# Mutations in a minibinder against ThiS

The target was the sulfur carrier protein ThiS from Gammaproteobacteria.

Target sequence: MIIRVNGQPRDIPESCSAQHLITLLEMQNDKIAMEVNLEIVPRSTYSDFILKADDNVEIVRAIGGGKL

Starting binder sequence: QNNIFEEIEDFSEGIDMILKRLYKETGSEEVEAAIEFFSFEMKNFKEEIKDLDEEDIREKFEAFRLSIRKYIRNLKKKLKLQ

Computed backbone of the complex, before any changes:
Amino acid sequence: MIIRVNGQPRDIPESCSAQHLITLLEMQNDKIAMEVNLEIVPRSTYSDFILKADDNVEIVRAIGGGKL
Amino acid sequence: QNNIFEEIEDFSEGIDMILKRLYKETGSEEVEAAIEFFSFEMKNFKEEIKDLDEEDIREKFEAFRLSIRKYIRNLKKKLKLQ
């Protein structure tokens, strides 16, 4: 299914969770904030949040936050 | 696990990260003020819910999230007009 991530179309598996998307993007070790359709998805809910076709996803990385 | 307090903290961190990125991108004093405004609103919200049960906390949190989303959307519109 197709979603938009930071304005770019991306083909992802059906029933893809927010956590699975983060792993596909290789951001699992980054401190991030995620919005889906202008709603913050709390980090503690990533594994339970199932993305839908045509979702608009915005991902922001921490400023000055440690990596790792 | 869906601990409501953990969800609230995750939300707080997410909004703070969005606002700090906006400030880095724009240099806007209005965004800088929004960072402080949100910090104050989070403190007041946490005080409002501290004696409530989880069901009431979730209801108030939903309303709070929607009000903050509206505030952020309006802030972004103002930046485009400046």

All structures and binding effects described here were predicted rather than measured, and they may be mistaken.

## D10→P, E13→A and I18→V

The first mutant combined D10→P, E13→A and I18→V in the binder's first helix, and it scored below the starting design. Neither sequence could be placed reliably on the target, so contacts offered no explanation. Proline tends to disrupt helices, but its effect could not be separated from the other mutations. The starting design remained the baseline.

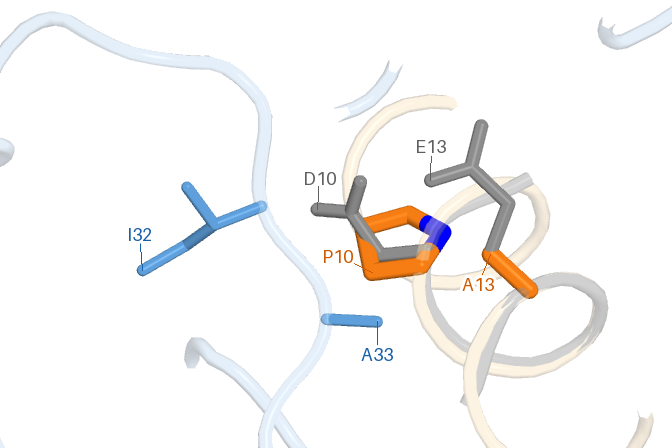
D10→P and E13→A near target I32 and A33, with the old binder laid onto the new pose, old side chains in gray, new ones in orange and target residues in blue. Only one of the repeated predictions is pictured each time, with dashes for its possible hydrogen bonds; only those that persist from model to model count as bonds in the text.

## D10→Q

On its own, D10→Q was predicted to impair binding. It exchanged a short, negatively charged side chain for a longer, neutral one. The binder's position was again uncertain before and after, leaving the structural cause unknown, and D10 was retained.

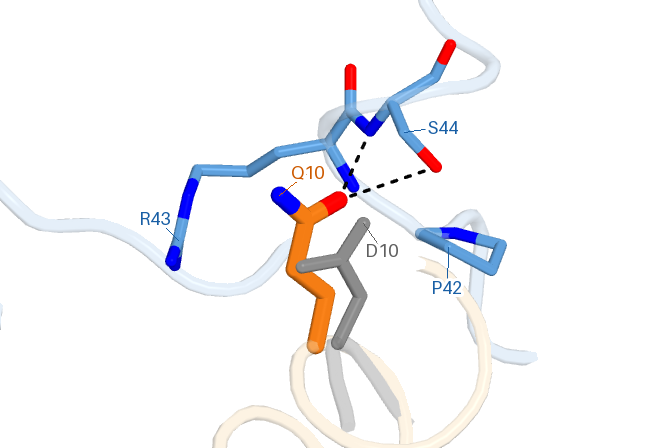
D10→Q with target P42, R43 and S44.

## E7→I

With E7→I, also in the first helix, predicted binding was improved. The binder now adopted a credible pose, in which I7 rested against target P42 and T45. A proline ring and a threonine methyl group offer a small nonpolar surface, which probably suited isoleucine better than charged glutamate. This mutant became the baseline.

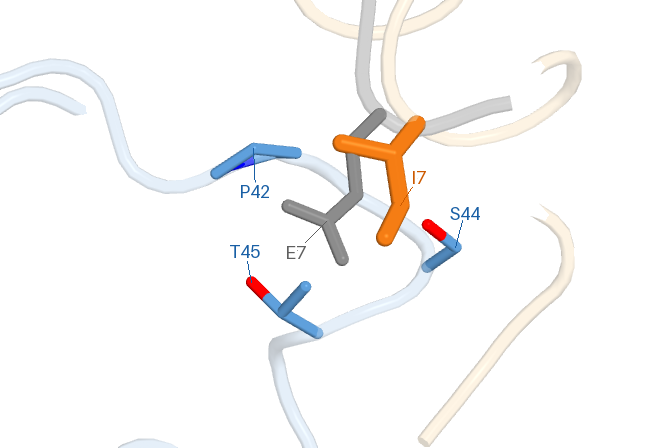
E7→I with target P42, S44 and T45.

## R65→Q

The R65→Q mutant, altered in the third helix, scored below the baseline. Binder R65 had formed a salt bridge with target E39, and with glutamine in its place the pose became uncertain again. A neutral amide cannot supply the matching charge, which suggested that this ion pair helped locate the binder. R65 was kept.

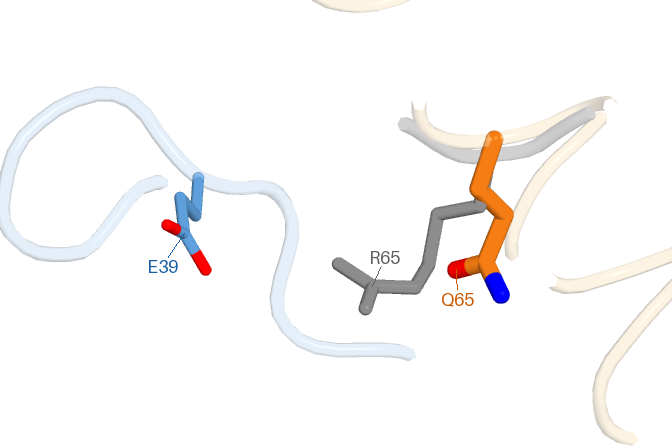
R65→Q with target E39.

## G14→L

Predicted binding was greatly reduced by G14→L in the first helix. The glycine had only grazed target A33 and I40, and the leucine mutant had no dependable placement. The likely reason was crowding: where a helix passes close to its partner, even a chemically compatible side chain may have no room. Glycine stayed.

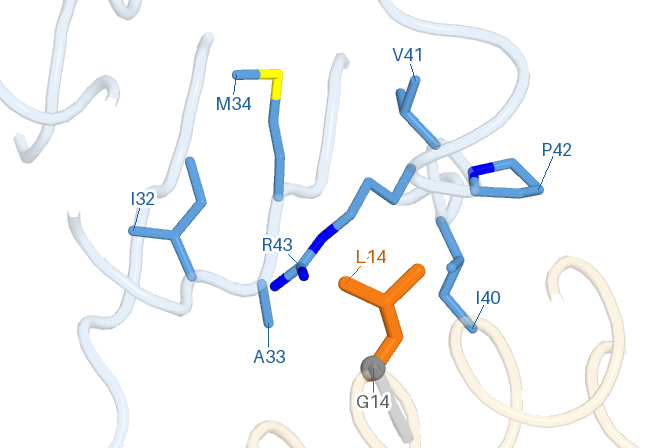
G14→L with target I32, A33, M34, I40, V41, P42 and R43.

## M17→I

One helical turn farther along, M17→I was predicted to improve binding greatly. Methionine had lain against target K31, I32, A33, R61 and A62. Isoleucine covered much the same patch but touched V60 instead of R61. Elsewhere, binder R21 gained a hydrogen bond to the backbone of target R61, while binder I18 lost contact with target I40.

The compact, less flexible isoleucine may have fitted this largely nonpolar patch more snugly and left the R61 backbone accessible. The mutation was carried forward.

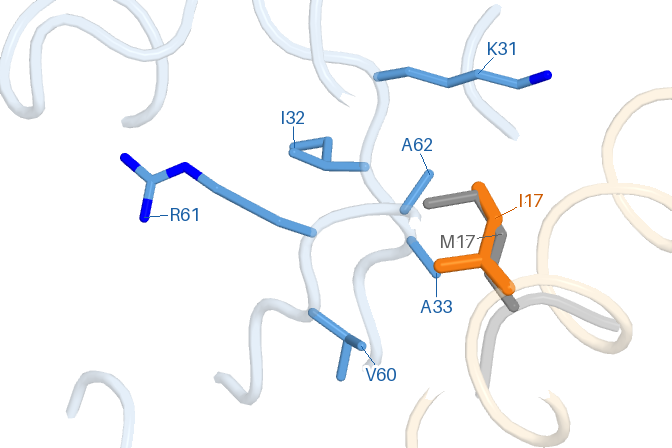
M17→I with target K31, I32, A33, V60, R61 and A62.

## I15→L

The I15→L mutant scored above the baseline and replaced it. Both isomers touched target I40 from the first helix, and the contact changes lay elsewhere. Binder I18 regained target I40 and binder R69 met target L38, while binder D10 lost contact with target R43. Leucine favors helices more than isoleucine does, so a small adjustment of the helix was a plausible cause.

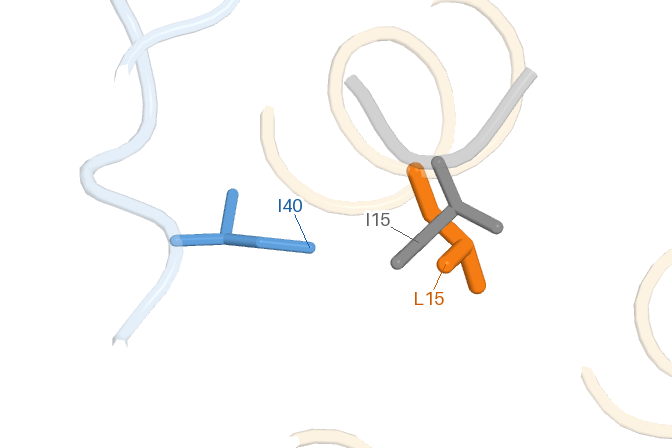
I15→L with target I40.

## R69→K

In the third helix, R69→K left predicted binding essentially unchanged. Arginine had touched target L38 and E39 and formed a salt bridge with the latter. Lysine preserved the interactions with E39 but no longer reached L38, a contact that apparently mattered little. The baseline kept R69.

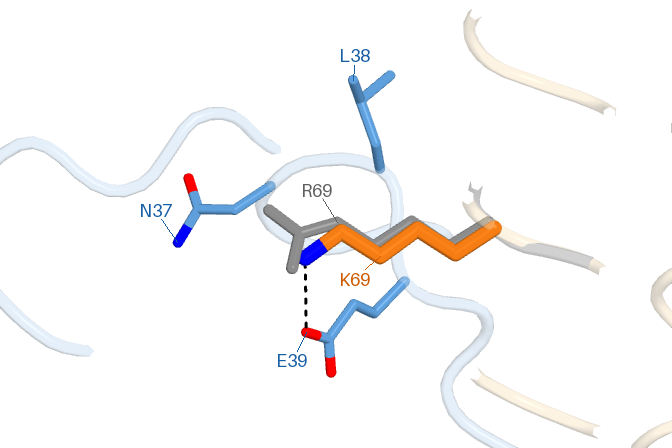
R69→K with target N37, L38 and E39.

## F11→H

Predicted binding was also about the same after F11→H in the first helix. Histidine lay against target I40, as phenylalanine had. A smaller, more polar ring therefore seemed adequate for this contact, but it brought no advantage and was not adopted.

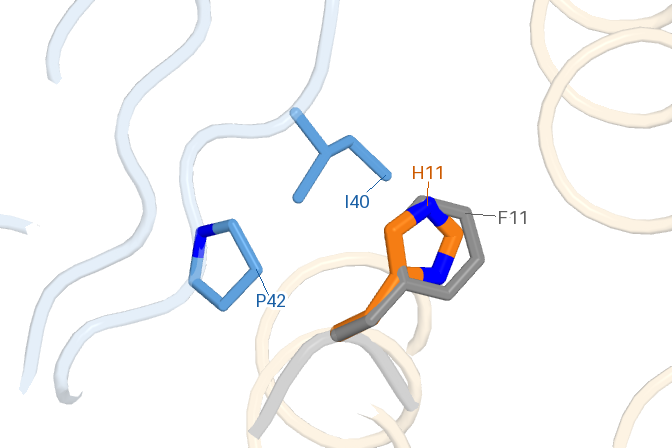
F11→H with target I40 and P42.

## I7→S

The mutation I7→S was predicted to impair binding. Serine formed a hydrogen bond to target S44 but gave up isoleucine's contacts with P42 and T45, and the salt bridge between binder R69 and target E39 also disappeared. An exposed hydrogen bond competes with water and may have been poor compensation for the nonpolar packing. As with the original glutamate, a polar residue served less well here, and I7 stayed.

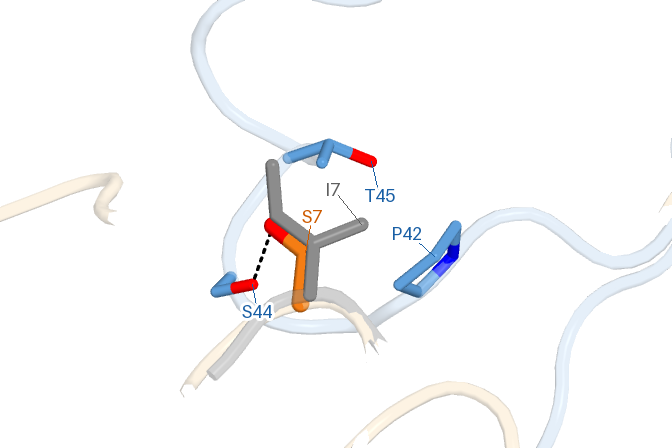
I7→S with target P42, S44 and T45.

## L15→A, N74→D and K76→R

Together, L15→A, N74→D and K76→R improved predicted binding. In the first helix, A15 only brushed target I40, against which leucine had packed. In the third, neither asparagine nor aspartate at position 74 made a persistent target contact, and R76 maintained the salt bridge that lysine had formed with target E35. Binder R69 and R73 both lost contact with target L38.

These contacts did not explain the gain, and no single mutation could be credited, although a large side chain was evidently dispensable at position 15. All three entered the baseline.

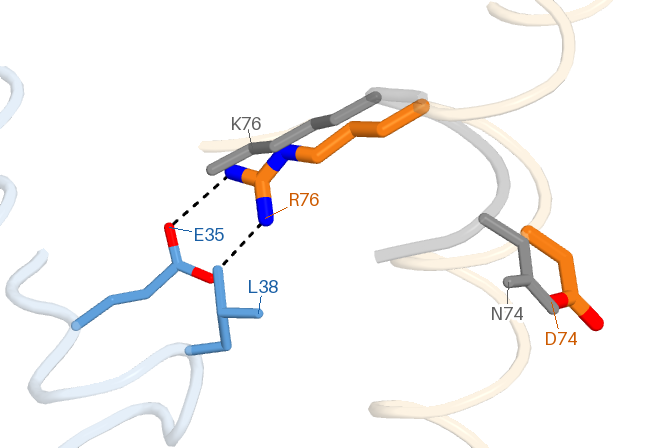
K76→R and N74→D with target E35 and L38.

## R69→K in the updated baseline

When R69→K was repeated in this background, predicted binding was unchanged. Either residue lay against target E39 and formed a salt bridge with it. Binder R21 gained a contact with target I63, without evident benefit. The two basic residues appeared interchangeable at position 69, and arginine remained.

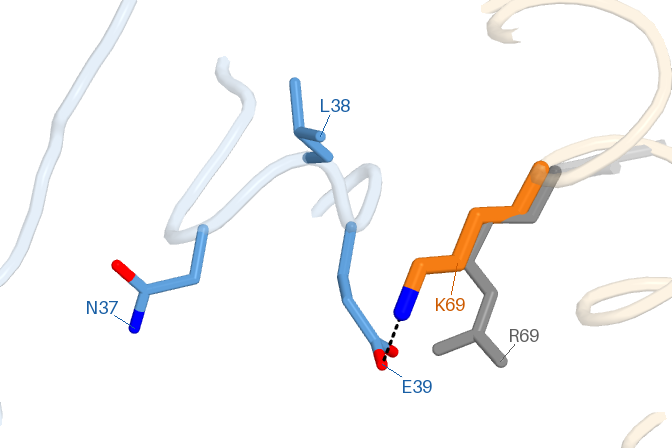
R69→K in the updated baseline, with target N37, L38 and E39.

## K24→H

The K24→H mutant scored level with the baseline. At this first-helix position, the histidine ring replaced lysine against target I63, and binder R21 again picked up a contact with I63. The site seemed to accept different shapes without requiring a full positive charge. The mutation was not kept.

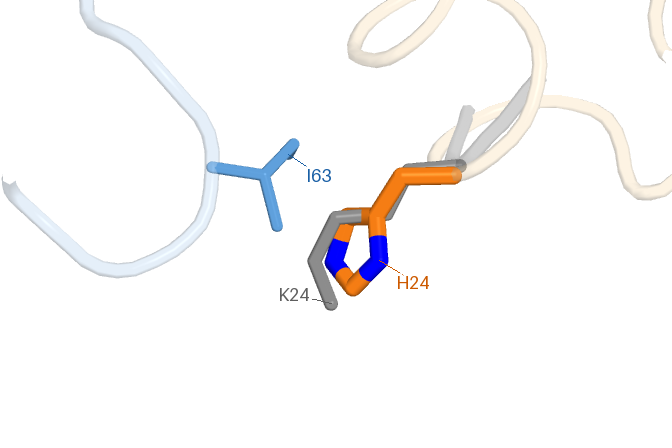
K24→H with target I63.

## N2→P, I57→V and R69→G

Combining N2→P, I57→V and R69→G left predicted binding about the same. In the binder's N-terminal loop, asparagine's hydrogen bond to target D48 gave way to a proline contact with target S44. Position 57, in the third helix, had no lasting target contact with either side chain. G69 lost both the packing and the salt bridge with target E39.

The polar interactions of N2 and R69 thus appeared dispensable, though gains and losses among the mutations could have cancelled. The baseline stood.

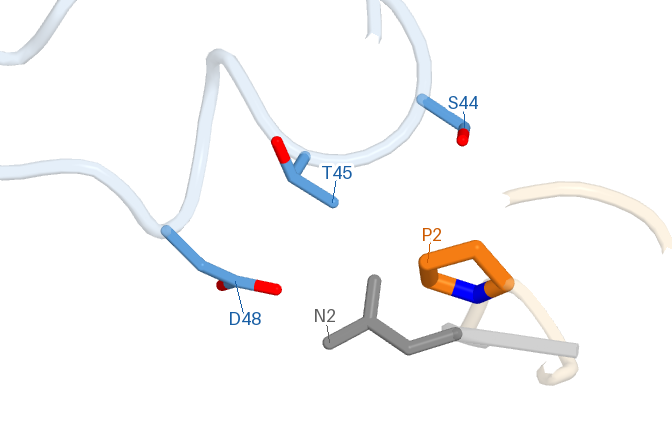
N2→P with target S44, T45 and D48.

## I7→L, I17→M and R21→H

Predicted binding was reduced when I7→L, I17→M and R21→H were made together in the first helix. L7 still touched target P42 but missed T45. M17 returned to methionine's earlier pattern, contacting target R61 instead of V60. H21 stayed against target V60 but lacked arginine's hydrogen bond to the R61 backbone.

The earlier single mutation at position 17 made methionine a likely contributor, but any of the three could have carried a cost. None was retained.

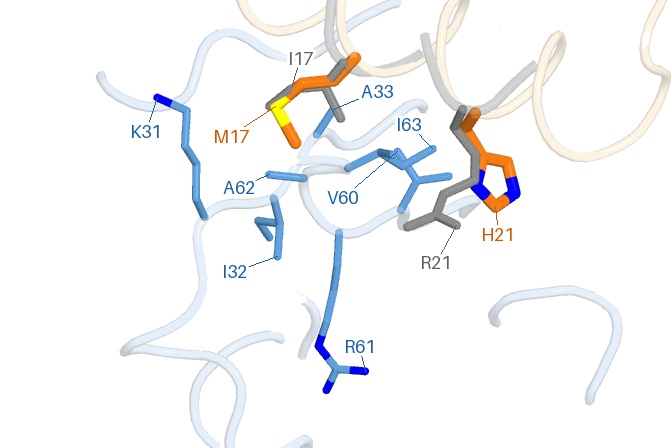
I17→M and R21→H with target K31, I32, A33, V60, R61, A62 and I63.

## I17→T

The I17→T mutant scored far below the baseline. Threonine retained contact with target A33 and A62 but lost K31, I32 and V60. Binder E13 also lost its packing and salt bridge with target K31.

Threonine branches at the same carbon as isoleucine, yet it is smaller and carries a hydroxyl group. Taken with the methionine results, this suggested that the patch needed both sufficient nonpolar bulk and a suitable shape. I17 was kept.

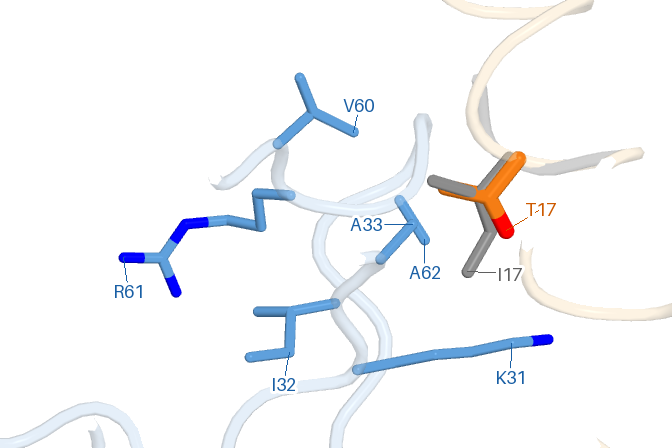
I17→T with target K31, I32, A33, V60, R61 and A62.

## E6→Q

Near the start of the first helix, E6→Q left predicted binding unchanged. Glutamate had rested against target S44, whereas glutamine made only a glancing contact. Neither the charge nor the closer approach seemed important, and the baseline retained E6.

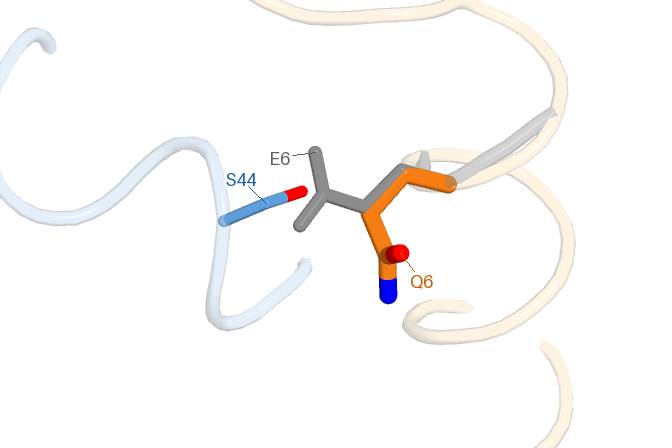
E6→Q with target S44.

## F11→Y

With F11→Y, the mutant scored about the same as the baseline. Tyrosine maintained the contact with target I40 and also reached P42, without a predicted benefit. Like histidine before it, it suggested that position 11 tolerated different aromatic rings. Phenylalanine remained.

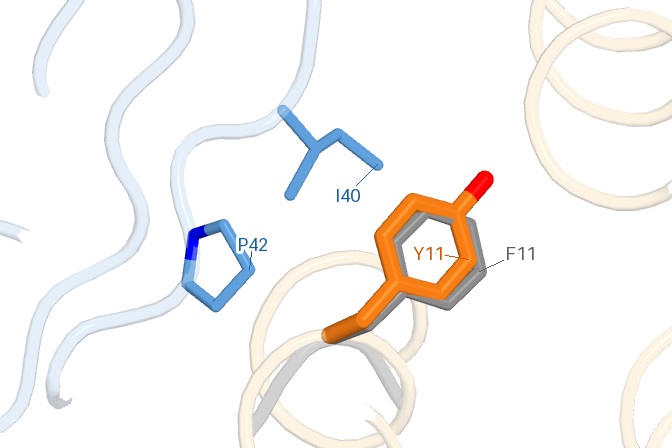
F11→Y with target I40 and P42.

## The resulting design

The best design carried E7→I, L15→A, M17→I, N74→D and K76→R. It scored far above the starting design and had a confidently predicted interface.

Final binder sequence: QNNIFEIIEDFSEGADIILKRLYKETGSEEVEAAIEFFSFEMKNFKEEIKDLDEEDIREKFEAFRLSIRKYIRDLRKKLKLQ

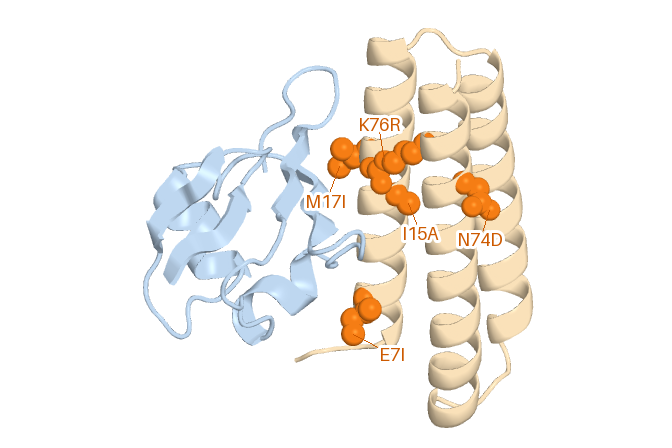
The whole final complex, with the target in pale blue, the binder in pale orange and side chains that differ from the start as orange spheres.

## What the predictions favored against ThiS

The predictions favored a helix presenting well-fitted nonpolar side chains to two target patches. Binder position 17 preferred isoleucine, over methionine and threonine, against target K31, I32, A33, V60 and A62. Position 7 preferred isoleucine, over glutamate and serine, against target P42 and T45. Between them, glycine suited position 14, an aromatic ring served at position 11, and I18 lay against target A33, E35 and I40.

Polar interactions surrounded this packing. Binder D10 hydrogen-bonded to target S44, including its backbone, and R21 to the backbone of target R61, while binder E13 paired with target K31. From the third helix, R65 and R69 paired with target E39, and R76 with target E35. Single mutations supported keeping aspartate at position 10 and a positive charge at 65, although both were tested in early baselines. The roles of E13, I18, R21 and R76 were never isolated, and positions 6, 24 and 69 tolerated the substitutions tried.

The changes to avoid were a bulky residue at 14, a small polar residue at 7 or 17, and loss of the charge at 65. Added contacts alone did not reliably improve predicted binding, and the clearest gains came from choosing the right nonpolar side chain for each patch.